The target was a bacterial damage-inducible protein.

Target sequence: MNDELLKLSNQISDILKKLNHTVAVSESSAGGLISAHLLAIPGASAYFIGSAVLYTRKASEAFINVTDEDLTGIRSATQEYALFNARRVKEMLGTTWGIAETGASGPTGNRYGDPAGHSAIAISGLVEESVTISTNNSDRELNMIEFTKKTFEEFISVISD

Starting minibinder sequence: DEKLRRELVNVQGRYERYVQEYKDALAELPRVEAALAAGRESGEGRFRLRLQRRNAQGKINWTPDMIEAKARRIAELEEELS

Modelled complex:
Amino acid sequence: MNDELLKLSNQISDILKKLNHTVAVSESSAGGLISAHLLAIPGASAYFIGSAVLYTRKASEAFINVTDEDLTGIRSATQEYALFNARRVKEMLGTTWGIAETGASGPTGNRYGDPAGHSAIAISGLVEESVTISTNNSDRELNMIEFTKKTFEEFISVISD
Amino acid sequence: DEKLRRELVNVQGRYERYVQEYKDALAELPRVEAALAAGRESGEGRFRLRLQRRNAQGKINWTPDMIEAKARRIAELEEELS
């Protein structure tokens, strides 16, 4: 567990418990770090309903019922793809919020030309937001941590407002 | 052919939807800001106005990239079908 990420997930836990809000998570290149750090806070069952690590199309088809029609004209590592995933997990699990991350942690970029350190995150719920992240770094593990950190920072911003 | 034409229709629909969402957010934002500045709401009413403001601002911020991406894909599909 990463201490900085645990500090952020503890803030999320406090806010969501006060609001009586719940969250569902979709992760790709973050690899499960988002979910792990949300779960690491005692009492997580009050707000964390579930998640999926959707690293491949096969996983998306099997776990969140993605069809070809759902994603026609949409590619991974974009804000549009992140928003789709956030909406889908929120809908399927009946949560207040859905959050999603999709990117390229490295050391190489993805097949679409995005460089290592590129990611998109999205939040769906009472409001919807999406941002693109550029770390300018090819270190795979550091990017996974940074993608998780940015996801938490954006979510805190949304739920604190 | 059939697959490409079906994709073009779908992408055109997504493009038009994002343009409309952007326009709606541009219209919504000043109305919500004026309501907040008037100070007539408190408690839950003010909270709802702040959520509306954030949602409108968010759509203004992220839909242009989606609009651009769809316009680019439409051009690619039209070239492939020509």
């Amino acid at each position: 567990m990463n201490d900085e990420l645990l500090k952020l997930s503890n803030q999320i836990s406090d806010i969501l418990k006060k609001l009586n809000h719940t969250v569902a998570v979709s992760e790709s290149s973050a690899g499960g770090l988002i979910s792990a750090h949300l779960l690491a806070i005692p009492g997580a069952s009050a707000y964390f309903i579930g998640s999926a690590v959707l690293y491949t199309r096969k996983a998306s088809e099997a776990f969140i019922n993605v069809t070809d029609e759902d994603l026609t004209g949409i590619r991974s590592a974009t804000q549009e793809y992140a928003l789709f995933n956030a909406r889908r997990v929120k809908e399927m699990l009946g949560t207040t919020w859905g959050i999603a991350e999709t990117g390229a942690s490295g050391p190489t970029g993805n097949r679409y030309g995005d460089p290592a350190g590129h990611s998109a995150i999205a939040i769906s719920g009472l409001v919807e937001e999406s941002v693109t992240i550029s770390t300018n770094n090819s270190d795979r593990e550091l990017n996974m941590i940074e993608f998780t950190k940015k996801t938490f920072e954006e979510f805190i911003s949304v739920i604190s407002d | 052919d059939e697959k490409l034409r079906r994709e073009l229709v779908n992408v055109q629909g997504r493009y038009e939807r994002y343009v409309q969402e952007y326009k709606d957010a541009l219209a919504e934002l000043p109305r919500v800001e004026a309501a907040l500045a008037a100070g007539r709401e408190s408690g839950e009413g003010r909270f709802r106005l702040r959520l509306q403001r954030r949602n409108a601002q968010g759509k203004i911020n992220w839909t242009p990239d989606m609009i651009e991406a769809k316009a680019r894909r439409i051009a690619e599909l039209e070239e492939e079908l020509s």

All structures were modeled rather than measured, so every effect on binding described here is a prediction.

The first design changed binder asparagine 55 to serine. In the binder's second helix, Asn55 had packed against target Val127 and hydrogen-bonded to the backbone of Glu128. The design ranked worse than the starting sequence, which remained the working design. Serine only grazed Val127 and made no hydrogen bond, probably because it was too short to reach the loop backbone.

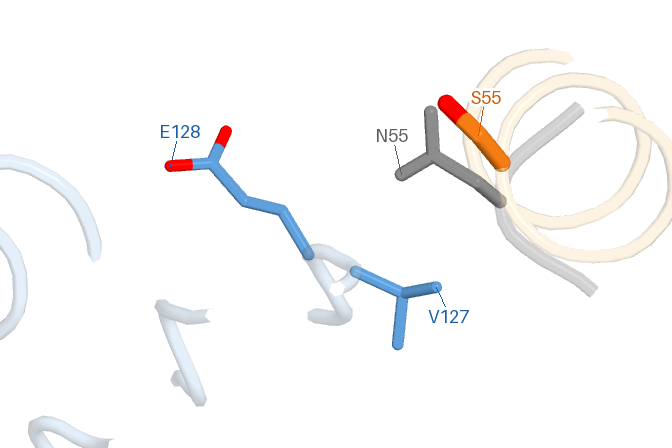
Binder asparagine 55 to serine, with the old side chain in gray, the new one in orange and target Val127 and Glu128 in blue. These views use one predicted model apiece and draw its polar contacts as dashes; only those that persist from model to model count as bonds in the text.

In the first helix, arginine 14 was changed to methionine. The arginine had hydrogen-bonded to the backbone of target Asp70 and Thr72 and rested against Ile74. This substitution was predicted to be damaging. Methionine kept the Ile74 contact but could not donate hydrogen bonds, suggesting that packing alone was insufficient here.

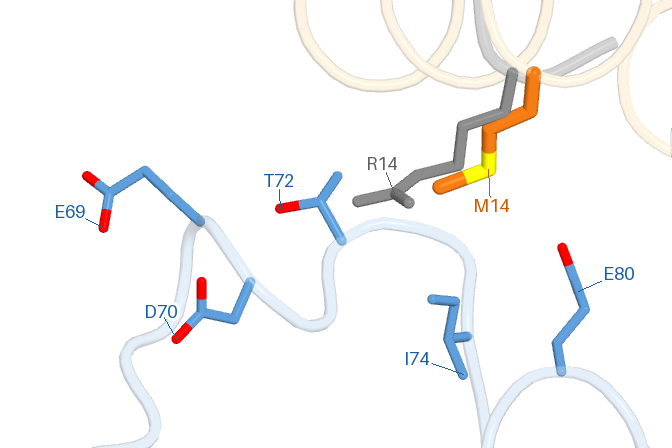
Arginine 14 to methionine, near target Asp70, Thr72 and Ile74.

Tyrosine 18, one turn further along, lay against target Glu80 and hydrogen-bonded to it. Changing it to glycine gave a design that was inferior by the score. Glycine made no lasting target contact, and its flexibility may also have weakened the helix.

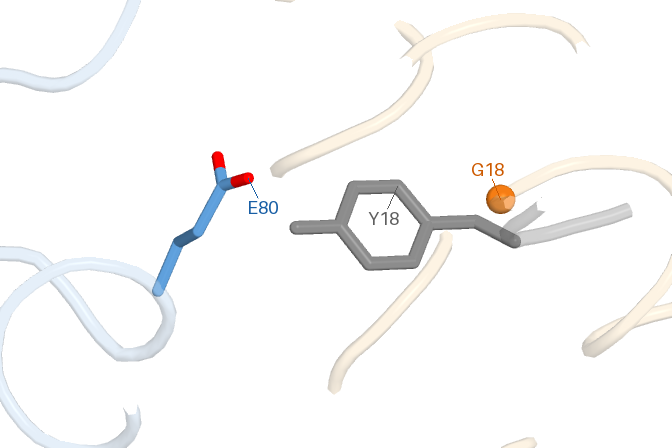
Tyrosine 18 to glycine, beside target Glu80.

Three second-helix substitutions were combined: arginine 50 to glutamate, arginine 54 to lysine and lysine 70 to leucine. Arg50 had brushed target Asp161, while Arg54 had formed salt bridges with Glu129 and Asp161, hydrogen-bonded to Ser157 and packed on Val158. Binder Lys70 had paired with target Glu80 and bonded to the Gly73 backbone. The combination ranked worse. Lys54 reached the target backbone at Ser157, Val158 and Ser160 but formed no salt bridge, Leu70 hardly met Glu80, and Glu50 had no steady partner. Lost charge pairing was a plausible cause, although no single substitution could be blamed.

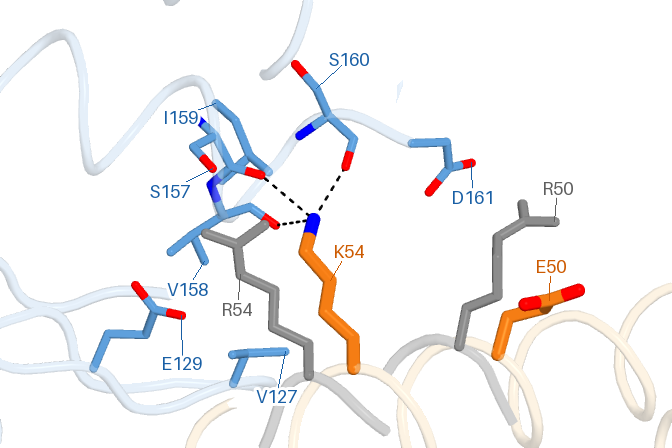
Arginine 54 to lysine and arginine 50 to glutamate, with target Glu129, Ser157, Val158 and Asp161.

Another design changed arginine 14 to aspartate, arginine 54 to proline and asparagine 55 to lysine. The original residues had held the target's Asp70–Ile74 stretch, its Glu129 and C-terminus, and its Val127–Glu128 loop, respectively. By the score, the result was far inferior. No reliable binding pose emerged, so new contacts could not be assigned. Removing both arginines from an acidic surface and placing proline within a helix could each have contributed.

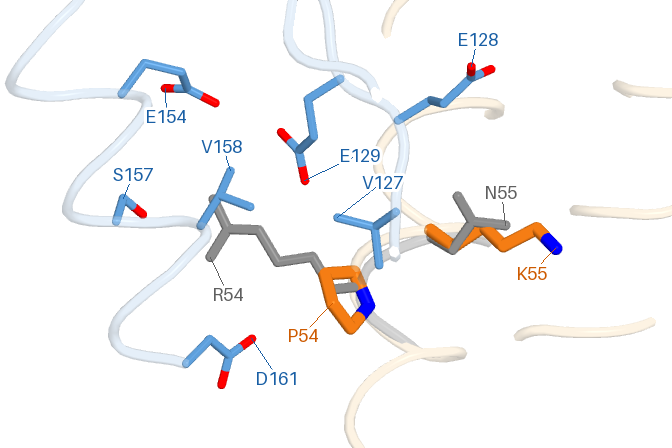
Arginine 54 to proline and asparagine 55 to lysine, overlaid on the earlier pose near target Val127, Glu128 and Glu129.

Phenylalanine 47 to histidine, leucine 51 to tyrosine and arginine 54 to tyrosine were tested together. Phe47 had skimmed target Asp161, Leu51 had packed on Leu126 and Val127, and Arg54 had bridged Glu129 and Asp161. The set was predicted to be severely damaging. The model could not place this binder with confidence, perhaps in part because tyrosine could not replace the charge of Arg54.

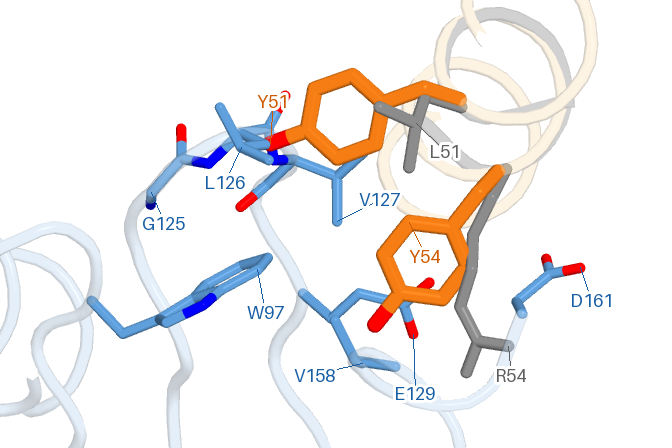
Arginine 54 to tyrosine and leucine 51 to tyrosine, overlaid on the earlier pose near target Leu126, Val127, Glu129 and Asp161.

Methionine 66, in the second helix, was changed to phenylalanine. It had packed against Gln79, Glu80 and Leu83 of a target helix. This design ranked far better and became the working design. Phe66 touched the same residues, so the gain may have come from a broad, rigid ring fitting that surface more closely than a flexible chain. Elsewhere, binder Arg50 gained a salt bridge to target Asp161, and binder Trp62 packed on target Glu128.

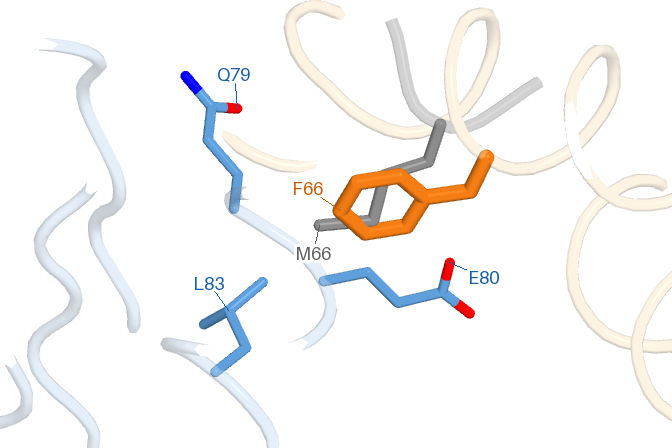
Methionine 66 to phenylalanine, against target Gln79, Glu80 and Leu83.

On that background, binder arginine 73, which had no steady target contact, was changed to glutamate. The substitution was predicted to be strongly damaging. Glu73 just reached target Gly73, and the bridge between binder Arg50 and target Asp161 disappeared. These contacts did not readily explain so large an effect, though the charge reversal may have been unfavorable near the acidic target surface.

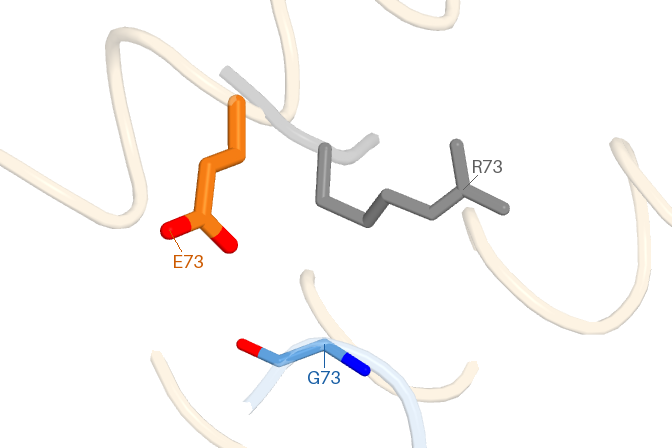
Binder arginine 73 to glutamate, near target Gly73.

Arginine 14 was next changed to lysine. In the working design, the arginine hydrogen-bonded to the backbone of target Glu69 and Asp70. The lysine version was superior by the score and was carried forward. Lys14 bonded to the backbone of target Glu69 and Thr72 and packed on Ile74, while binder Asn10 also gained a bond to the Glu69 backbone. Unlike methionine, lysine retained a charged donor, and its smaller tip may have suited these carbonyls better than arginine's.

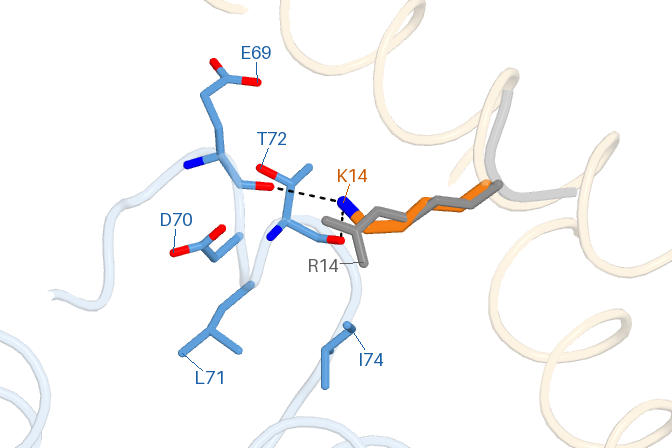
Arginine 14 to lysine, with target Glu69, Asp70, Thr72 and Ile74.

A further design combined asparagine 55 to arginine, phenylalanine 66 to tyrosine and arginine 73 to glutamine. Asn55 had bonded to the backbone of target Leu126 and Glu128, Phe66 had covered Gln79, Glu80 and Leu83, and binder Arg73 had lightly touched target Gly73. It ranked far worse. Arg55 packed on Val127 but lost the backbone bonds. Tyr66 added hydrogen bonds to target Gln79 and Ser130, and Gln73 bonded to the target's Gly73 backbone. These additions may not have repaid the losses or the cost of burying polar groups, but the individual effects were unresolved.

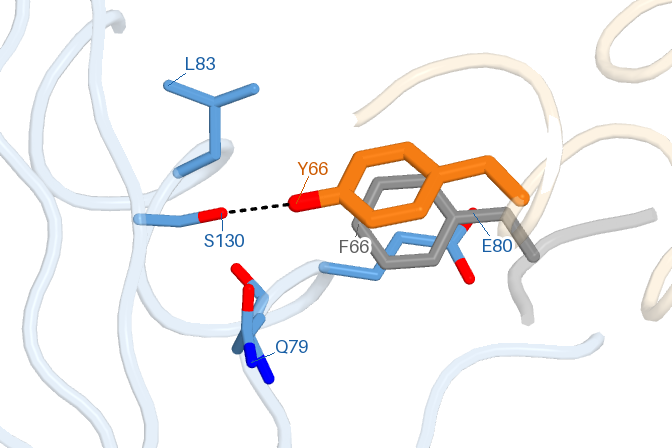
Phenylalanine 66 to tyrosine, with target Gln79, Glu80, Leu83 and Ser130.

Leucine 51 to alanine, asparagine 55 to serine and phenylalanine 66 to asparagine were introduced together. Leu51 and Asn55 had engaged the target loop around Val127, and Phe66 the helix around Glu80. The design was far inferior by the score. It yielded no dependable pose, plausibly because the smaller side chains removed packing from both patches at once.

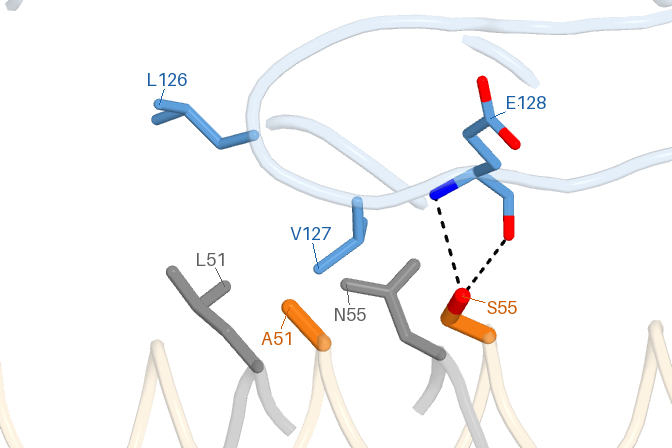
Asparagine 55 to serine and leucine 51 to alanine, beside target Leu126, Val127 and Glu128.

The next design changed lysine 23 to alanine, tryptophan 62 to phenylalanine and alanine 69 to asparagine. Only Trp62 had made steady contacts, with target Leu83, Glu128, Glu129 and Ser130. The combination was predicted to be advantageous and became the working design. Phe62 kept all of these except Ser130, Ala23 stayed clear of the target, and binder Asn69 lightly touched target Gly73 and Glu80. Binder Glu21 gained a salt bridge to target Arg87, and binder Phe47 and Leu51 packed on target Leu19 and Leu126, respectively, although Phe66 lost Leu83. The smaller ring may have let the binder settle differently, but no substitution could be credited alone.

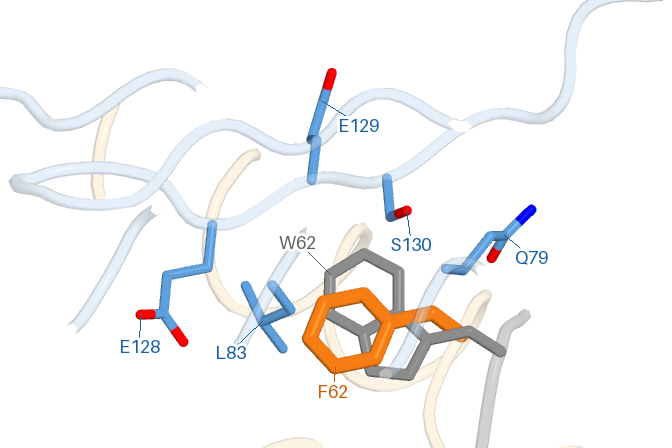
Tryptophan 62 to phenylalanine, with target Leu83, Glu128, Glu129 and Ser130.

Leucine 51, packed on target Leu126 and Val127, was then changed to tyrosine on its own. The substitution was predicted to be tolerated, ranking about level with the working design, which kept leucine. Tyr51 additionally reached target Trp97 and Ile159 and bonded to the Ile159 backbone. The site apparently had room for a ring, but the extra contacts brought no clear benefit.

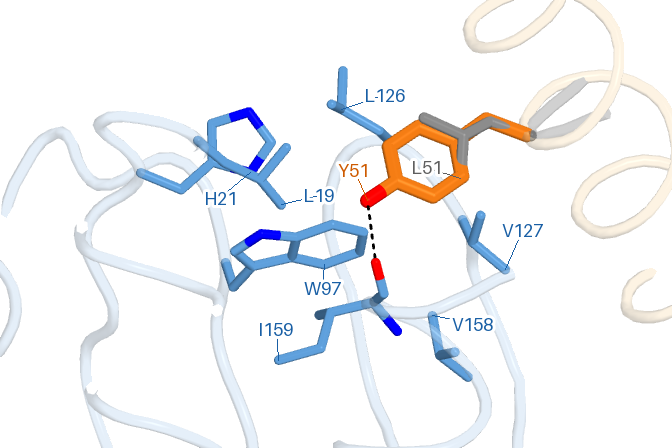
Leucine 51 to tyrosine, with target Trp97, Leu126, Val127 and Ile159.

Glutamate 21 to alanine was combined with phenylalanine 47 to tyrosine and phenylalanine 66 to leucine. Glu21 had paired with target Arg87, Phe47 had packed on Leu19 and Asp161, and Phe66 on Gln79 and Glu80. This design ranked much worse. Tyr47 added a bond to the target's Ile159 backbone, but Ala21 lost the salt bridge and Leu66 touched only Glu80. Binder Lys14 also lost its hold on target Glu69 and Ile74. Reduced packing and charge pairing may have contributed jointly.

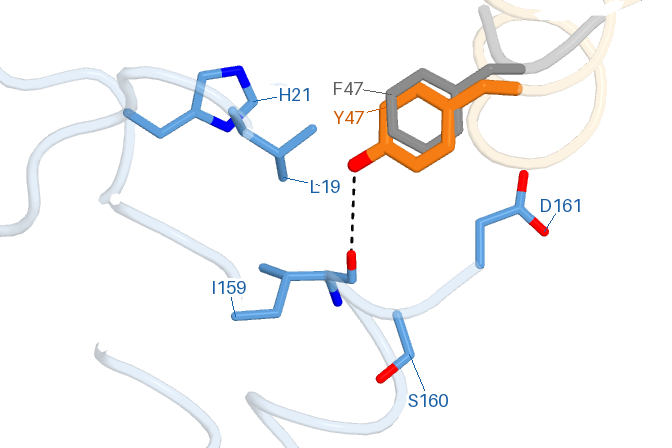
Phenylalanine 47 to tyrosine, near target Leu19, Ile159 and Asp161.

Binder lysine 70, which paired with target Glu80 and bonded to the Gly73 backbone, was changed to arginine. Despite the conserved charge, the design was far inferior by the score. Arg70 kept both interactions, but binder Asn10 and Lys14 lost contacts with target Thr72. The bulkier group may have shifted the binder against this loop, though the contacts only partly explained the decline.

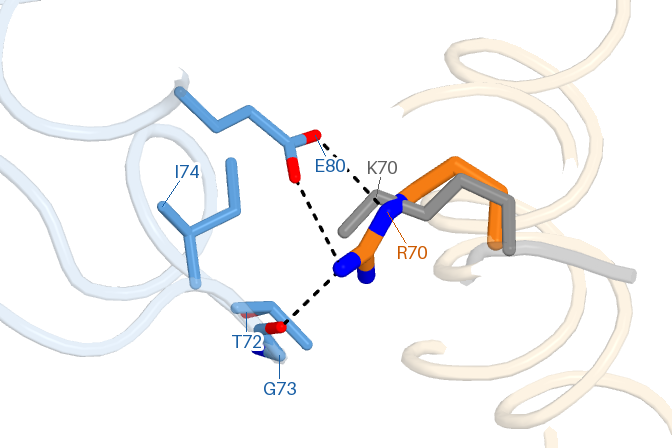
Binder lysine 70 to arginine, with target Thr72, Gly73, Ile74 and Glu80.

The best design overall carried arginine 14 to lysine, lysine 23 to alanine, tryptophan 62 to phenylalanine, methionine 66 to phenylalanine and alanine 69 to asparagine. It ranked far better than the start, and its interface was predicted with confidence.

Final sequence: DEKLRRELVNVQGKYERYVQEYADALAELPRVEAALAAGRESGEGRFRLRLQRRNAQGKINFTPDFIENKARRIAELEEELS

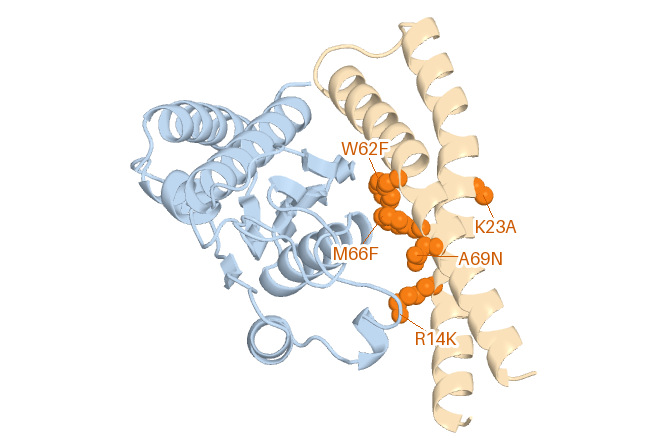
The final complex, with the target in pale blue, the binder in pale orange and side chains that differ from the start as orange spheres.

The predictions favored a binder with an aromatic center flanked by well-fitted polar side chains. Phenylalanine at binder position 66, against target Gln79 and Glu80, gave the largest isolated gain. Phe62 covered target Leu83, Glu128 and Glu129, although its benefit was seen only in combination. Position 51 accepted leucine or tyrosine over target Leu126 and Val127.

Around this center, the models favored Lys14 for the target backbone at Glu69 and Thr72, Tyr18 and Lys70 for target Glu80, and Asn55 for the Glu128 backbone. Binder Arg54 formed salt bridges with target Glu129 and Glu154 in the final model, and every design that replaced it ranked worse, always alongside other substitutions. The predictions argued against removing hydrogen-bond donors at binder positions 14 and 18, shortening Asn55, placing glutamate at 73 or enlarging Lys70 to arginine. Additional contacts alone did not ensure better predicted binding.